# Editing a nanobody against a plant TIR-like protein

The target is a Toll/interleukin-1 receptor-like protein from Brassicaceae, and the binder is a nanobody. All structures and binding effects here are computed, not measured, and may be mistaken.

Target sequence: MTSSSSLHCNVFLSFRGTDTRKTFISHLYQALVDRGITTFKDDETITIGKPFPQEILTAIQNSIFAIITISKNFASSMWCLIELQSIMKLQNRKQYVIVPIFYGVKPSDLRDEEGDFLKQLKQLKEGDFLKQLKEGDISSFVEEVLKWKAALKNVSTLQGKNPTDL

Starting nanobody: QVQLVESGGGLVQAGGSLRLSCAASGFTVSSYSMYWYRQAPGKEREWVAAILSNDGSTRYADSVKGRFTISRDNAKNTVYLQMNSLKPEDTAVYYCNVLILESIGGSTDYWGQGTQVTVSA

Numbering runs sequentially along each chain, without an antibody scheme. The binder's CDR3 lies against the target's helices: L99 touches L90 and R93, L101 sits among L57, I60, Q61 and K89, and I104 reaches F52, I82, Q132 and L133. CDR1 meets the target's Q61 and R93, while CDR2 meets its H8, N62, I64 and Q95.

Each round edits the template, the best design so far. Edited residues always belong to the binder, and the residues they touch to the target.

## Round 1: N97E

N97 in CDR3 hydrogen-bonds to the target's R93. Should we worry that glutamate will wreck binding?

No, binding is predicted to improve, and this becomes the template. E97 forms a salt bridge with R93, while the binder's D109 loses its own. The binder's Y35 gains a hydrogen bond to the target's K94 backbone. A negative charge here probably suits the arginine better than a neutral amide.

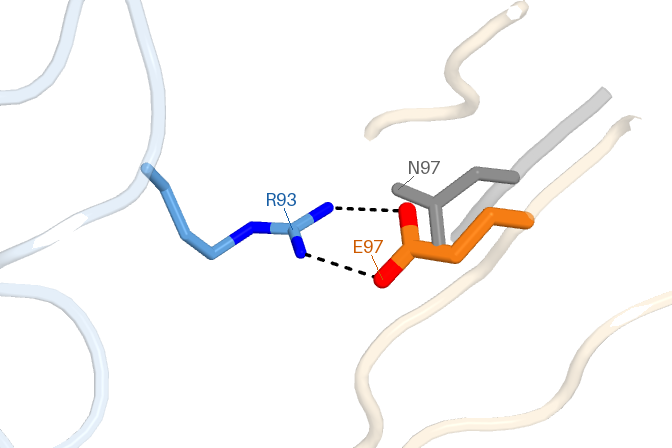
N97E beside R93, with the old side chain gray, the new one orange and target residues blue. In every panel, a dashed line is a polar contact in that particular model; the text counts only contacts that most of the models share.

## Round 2: L99V and S107M

In CDR3, L99 rests on L90 and R93 and bonds through its backbone to Q61, while S107 touches K89. Would these edits compromise the hold?

Yes, the predicted hold loosens. V99 keeps only R93, and although M107 still touches K89, the binder's L101 no longer does. Valine may be too short to reach L90, but methionine could share the blame.

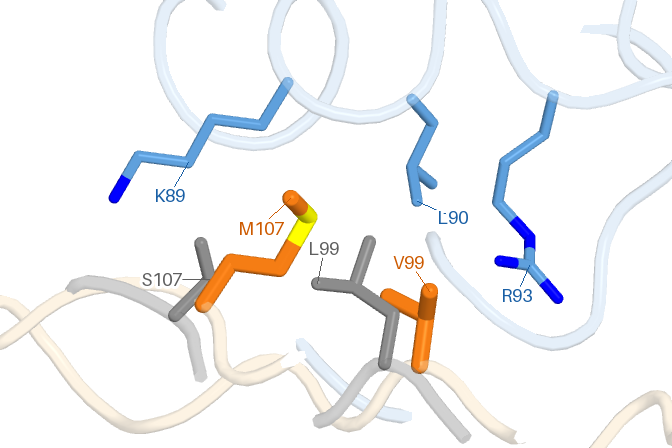
L99V and S107M with the target's K89, L90 and R93.

## Round 3: Y35F

Y35 in CDR1 lies against R93 and hydrogen-bonds to the K94 backbone. Is phenylalanine likely to reinforce the interaction?

No, the prediction is far worse, with no reliable placement of the binder. Only a hydroxyl is removed, so a wholly nonpolar ring seems ill suited to this polar patch.

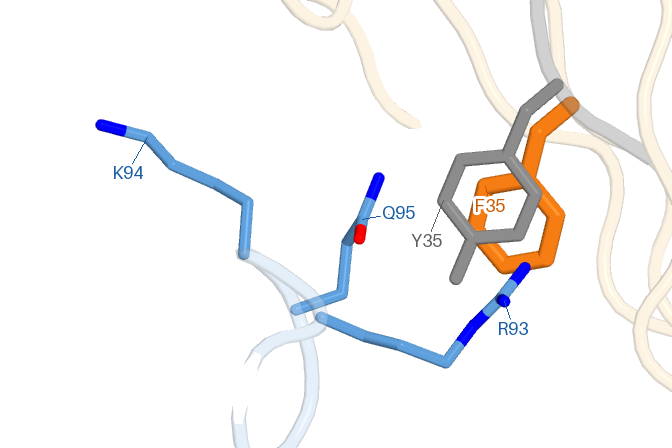
Y35F near the target's R93, K94 and Q95.

## Round 4: L101P and E102Q

In CDR3, L101 nestles against L57, I60, Q61 and K89, its backbone bonding to Q54 and Q61. The E102 backbone bonds to K134. What is the verdict on this pair?

Highly detrimental, by prediction, and no convincing complex emerges. Proline lacks a backbone NH and constrains the loop, making it the likelier culprit, though it is not tested alone.

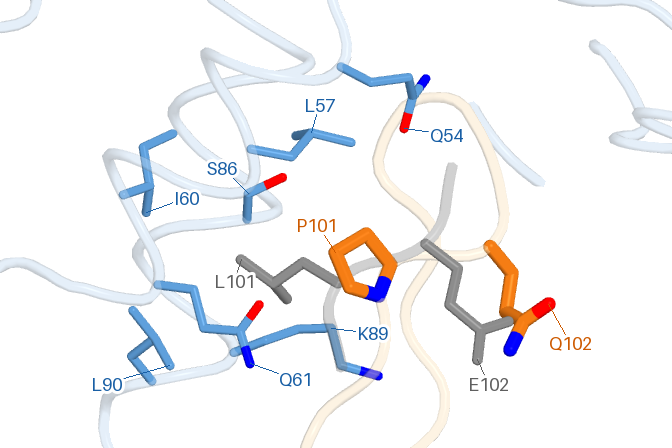
L101P and E102Q with target residues including Q54, L57, I60 and Q61.

## Round 5: S33N, Y35N and S103G

In CDR1, S33 grazes Q61 and R93, and Y35 contacts R93 and K94. S103 in CDR3 brushes L57 and D137. Does binding increase, decrease or stay unchanged?

It is predicted to increase, and all three edits enter the template. N33 hydrogen-bonds to the Q61 backbone, while N35 and G103 make only faint contact. The binder's I104 trades the target's F52 for E144. The new bond may help, but no edit can claim sole credit. Evidently tyrosine is dispensable at 35 in this combination.

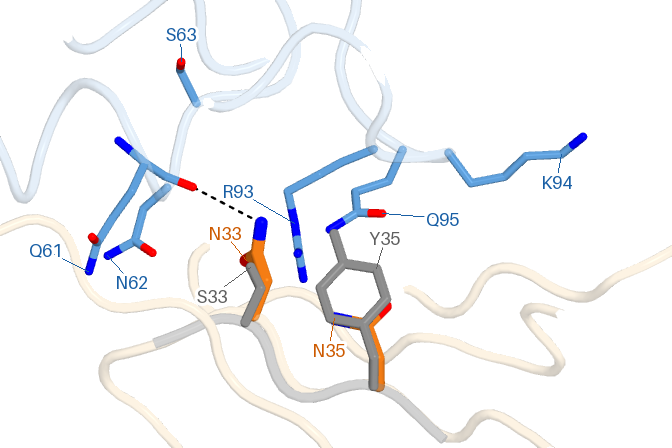
Y35N and S33N with target residues including Q61, R93 and K94.

## Round 6: N33L, N35L and L99F

N33 bonds to the Q61 backbone, N35 skims R93 and Q95, and L99 leans on L90 and R93. Is there cause for concern?

Yes, predicted binding worsens greatly. The binder shifts, and both new leucines scarcely meet the target, although F99 touches K89, L90 and R93. Losing CDR1's polar groups may be responsible.

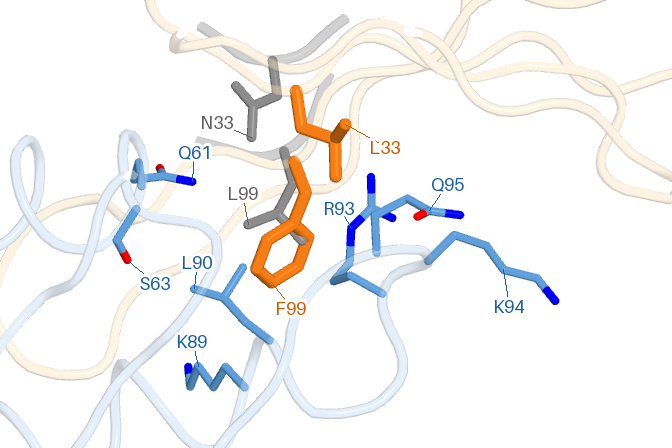
L99F and N33L with target residues including Q61, K89, L90 and R93.

## Round 7: N54S, G105Y and S107L

N54 in CDR2 grazes N10, N62 and I64. In CDR3, G105 brushes Q85, K89 and E144, and S107 touches K89. Would the grip suffer?

Yes, severely in the model, which finds no dependable pose. Larger side chains at 105 and 107 may crowd the target's helix, though the edits cannot be separated.

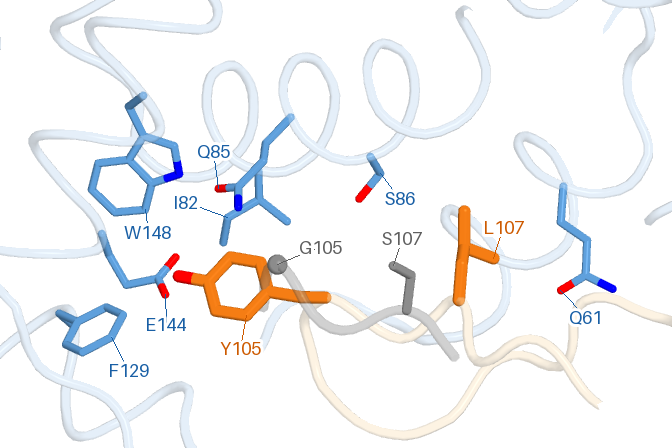
G105Y and S107L with target residues including Q85, S86 and E144.

## Round 8: D55Q and L99A

D55 in CDR2 just reaches H8, and L99 covers L90 and R93. Will these edits strengthen the interaction?

No, they are predicted to undermine it badly, leaving the pose uncertain. Alanine probably gives up needed nonpolar contact, echoing valine, but D55Q may contribute.

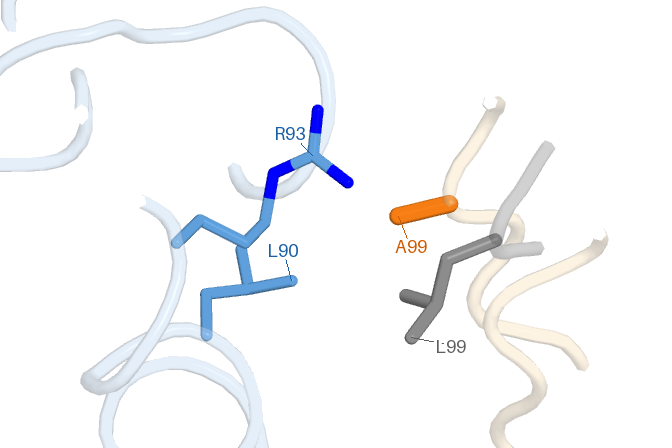
L99A beside the target's L90 and R93.

## Round 9: S31R, L99D and I104Y

The backbone of S31 in CDR1 bonds to N62. L99 sits on L90 and R93, and I104 fits among I82, F129, Q132, L133 and E144. How does this trio fare?

Far worse in the prediction, with no credible docking. Aspartate puts charge beside a leucine, and tyrosine may overfill the pocket around 104. Any of the edits could be responsible.

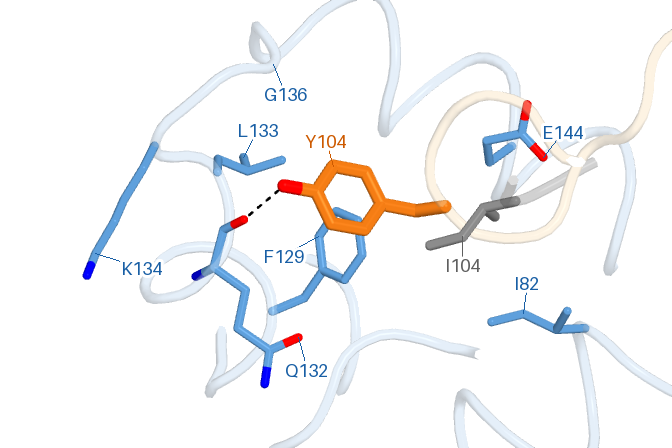
I104Y with target residues including I82, F129, L133 and E144.

## Round 10: Y32I, N33Y and S107F

Y32 in CDR1 lies against Q61, N33 bonds to that residue's backbone, and S107 meets K89. Does binding rise, fall or hold steady?

Predicted binding falls sharply, and the binder finds no settled position. Disturbed Q61 contacts and bulk at 107 are both plausible causes.

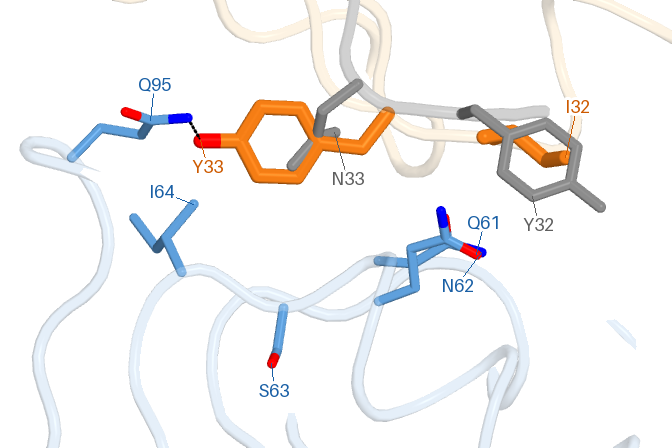
N33Y and Y32I with target residues including Q61 and N62.

## Round 11: D109Q

D109 in CDR3 now only grazes R93. Should losing its charge worry us?

No, predicted binding stays about the same, and the template is kept. Q109 also grazes R93, and minor contacts appear elsewhere. With the binder's E97 pairing with that arginine, this charge seems expendable.

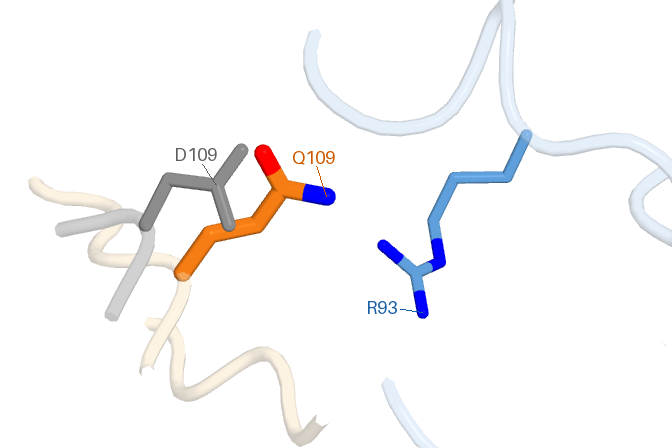
D109Q near the target's R93.

## Round 12: Y32D, N35Q and D55V

Y32 rests on Q61, N35 lightly touches R93 and Q95, and D55 skims H8. Would these edits weaken the hold?

Yes, the computed hold is far weaker, with no trustworthy pose. Removing the ring from Q61 may matter, but the cause is unresolved.

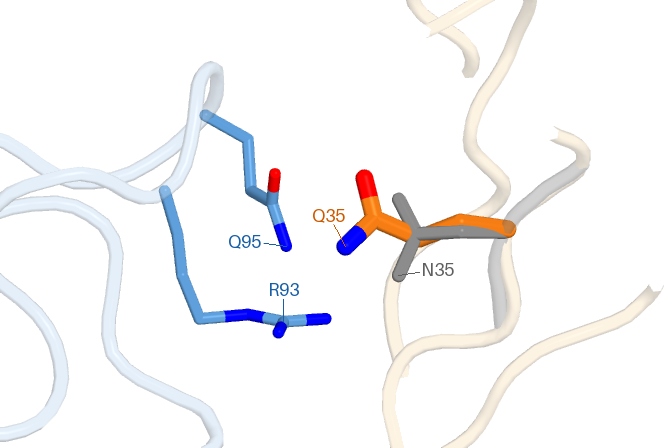
N35Q near the target's R93 and Q95, with the variant laid onto the earlier design's pose.

## Round 13: S107W

S107 sits against K89. Is tryptophan likely to reinforce that contact?

No, the prediction deteriorates drastically and gives no clear binding arrangement. This lone edit suggests there is little room beside K89, consistent with the earlier enlargements at 107.

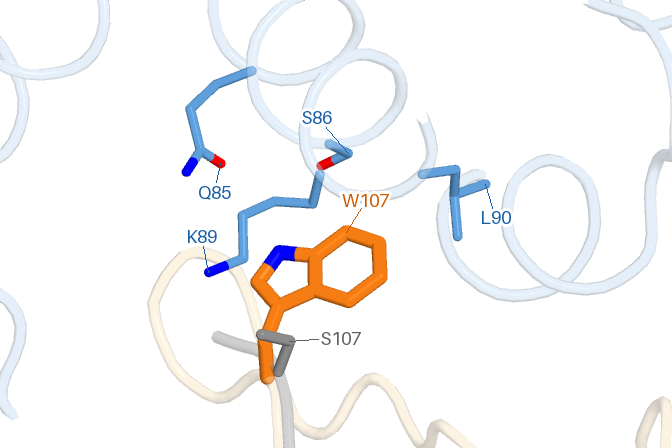
S107W with the target's Q85, S86, K89 and L90.

## Round 14: S53N and S107T

S53 in CDR2 hydrogen-bonds to N62, and S107 touches K89. What should we make of these edits?

They are predicted to be very harmful. Yet N53 keeps the N62 bond, T107 adds one to K89, and the binder's I104 swaps the target's E144 for F52. These contacts do not explain the decline.

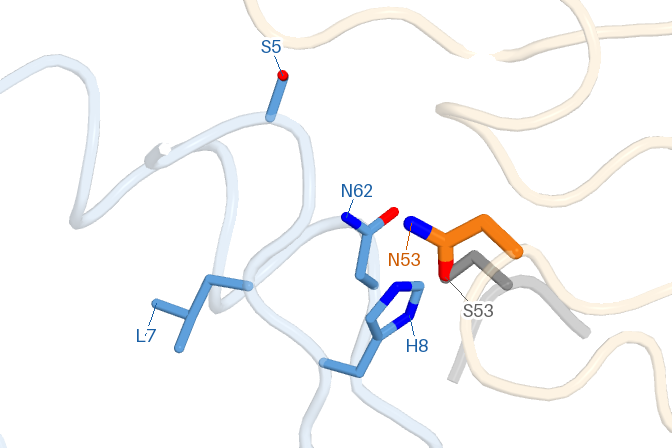
S53N with target residues including H8 and N62.

## Round 15: G103D

G103 makes glancing contact with Q54 and L57. Which way does aspartate move binding, if at all?

Predicted binding decreases. D103 lands close to the target's D137, and repulsion between their negative charges probably outweighs the contacts gained elsewhere.

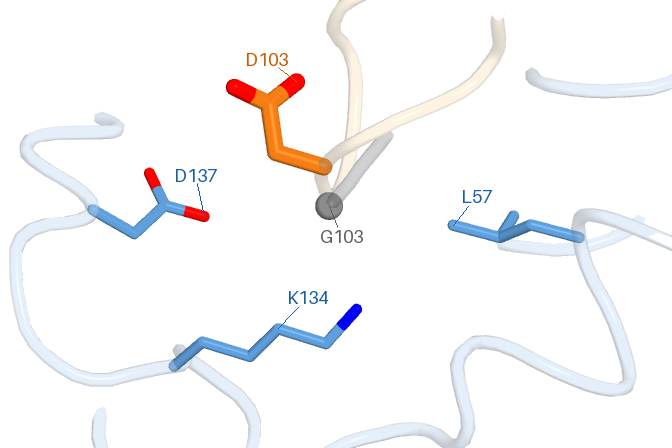
G103D with the target's L57, K134 and D137.

## Round 16: L99F and I100V

L99 presses on L90 and R93, while its CDR3 neighbor I100 brushes Q61. Might this pair spoil binding?

No, binding is expected to improve, and both edits join the template. F99 and V100 keep the same partners, and the binder's L101 gains contact with the target's L57. The ring may fill its site better, though I100V could contribute. This also points to the CDR1 leucines as the trouble in round 6.

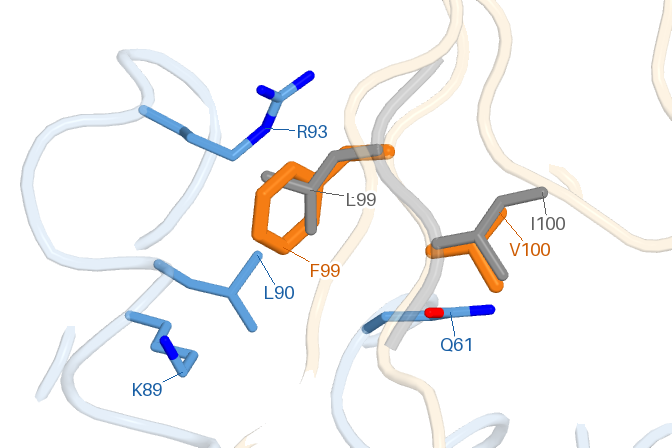
L99F and I100V with the target's Q61, K89, L90 and R93.

## Round 17: A50Q

A50 in CDR2 has no lasting contact with the target. Would glutamine compromise the hold?

No, the predicted hold tightens, making this the template. Q50 only grazes I64 and Q95, but the binder's Y37 now hydrogen-bonds to Q95, and its R59 settles against I64. The benefit may be indirect, through better seating of these neighbors.

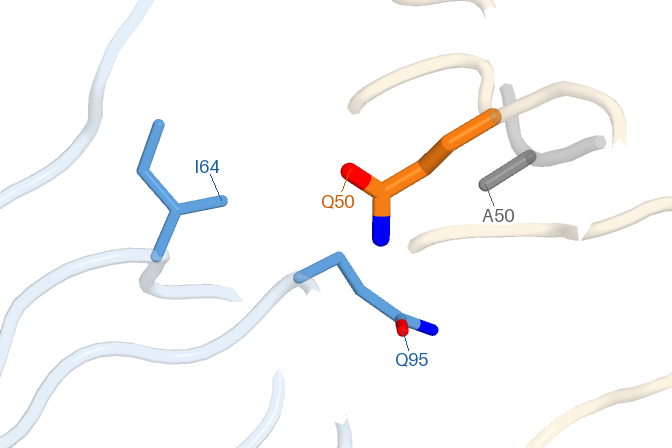
A50Q near the target's I64 and Q95.

## Round 18: Y32F, N35V and F99W

Y32 lies on Q61, N35 skims R93 and Q95, and F99 spans K89, L90 and R93. Do these edits reinforce the interaction?

No, it is predicted to weaken greatly. F32 and W99 retain their partners and V35 grazes Q95, but the binder's L101 loses the target's K89. Tryptophan may crowd the loop, though these small contact changes explain little.

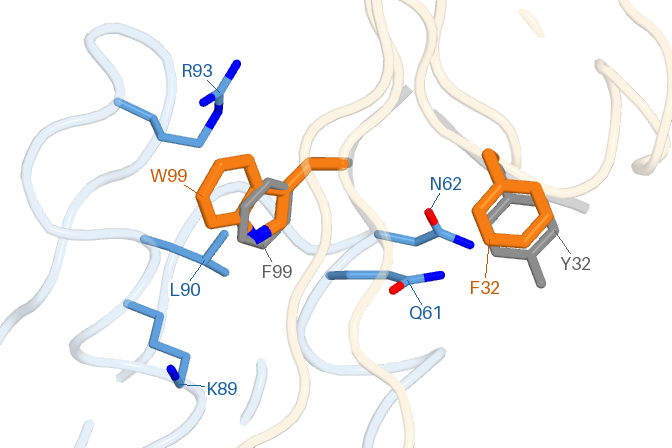
F99W and Y32F with target residues including Q61, K89, L90 and R93.

## What this target wants

The best design comes from round 17 and carries S33N, Y35N, A50Q, N97E, L99F, I100V and S103G. Its predicted binding is far better than the start's, with a confidently modelled interface.

Final nanobody: QVQLVESGGGLVQAGGSLRLSCAASGFTVSSYNMNWYRQAPGKEREWVAQILSNDGSTRYADSVKGRFTISRDNAKNTVYLQMNSLKPEDTAVYYCEVFVLEGIGGSTDYWGQGTQVTVSA

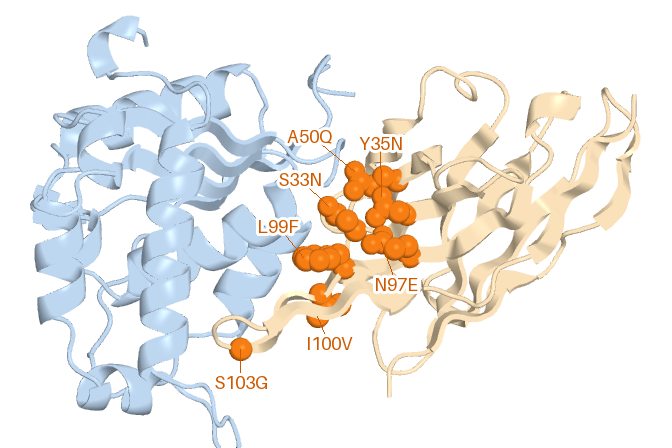
The final complex, with the target pale blue, the binder pale orange and side chains that differ from the start as orange spheres.

The predictions favor a CDR3 with glutamate at 97 to pair with the target's R93, and phenylalanine or leucine at 99 over its L90. The binder's L101 and I104 supply aliphatic side chains to the target's L57/I60 and I82/F129/L133 patches, although neither is edited alone.

Around that core, the favored binder keeps Y32 against the target's Q61, polar N33 and S53 at its N62, and glutamine at 50 near its I64 and Q95. Binder positions 103, 105 and 107 do best with glycine or serine.

The clearest things to avoid are bulk at 107, negative charge at 103 and phenylalanine at 35. Evidence from combined edits also cautions against small, charged or oversized residues at 99, proline at 101, and nonpolar replacements for the CDR1 asparagines.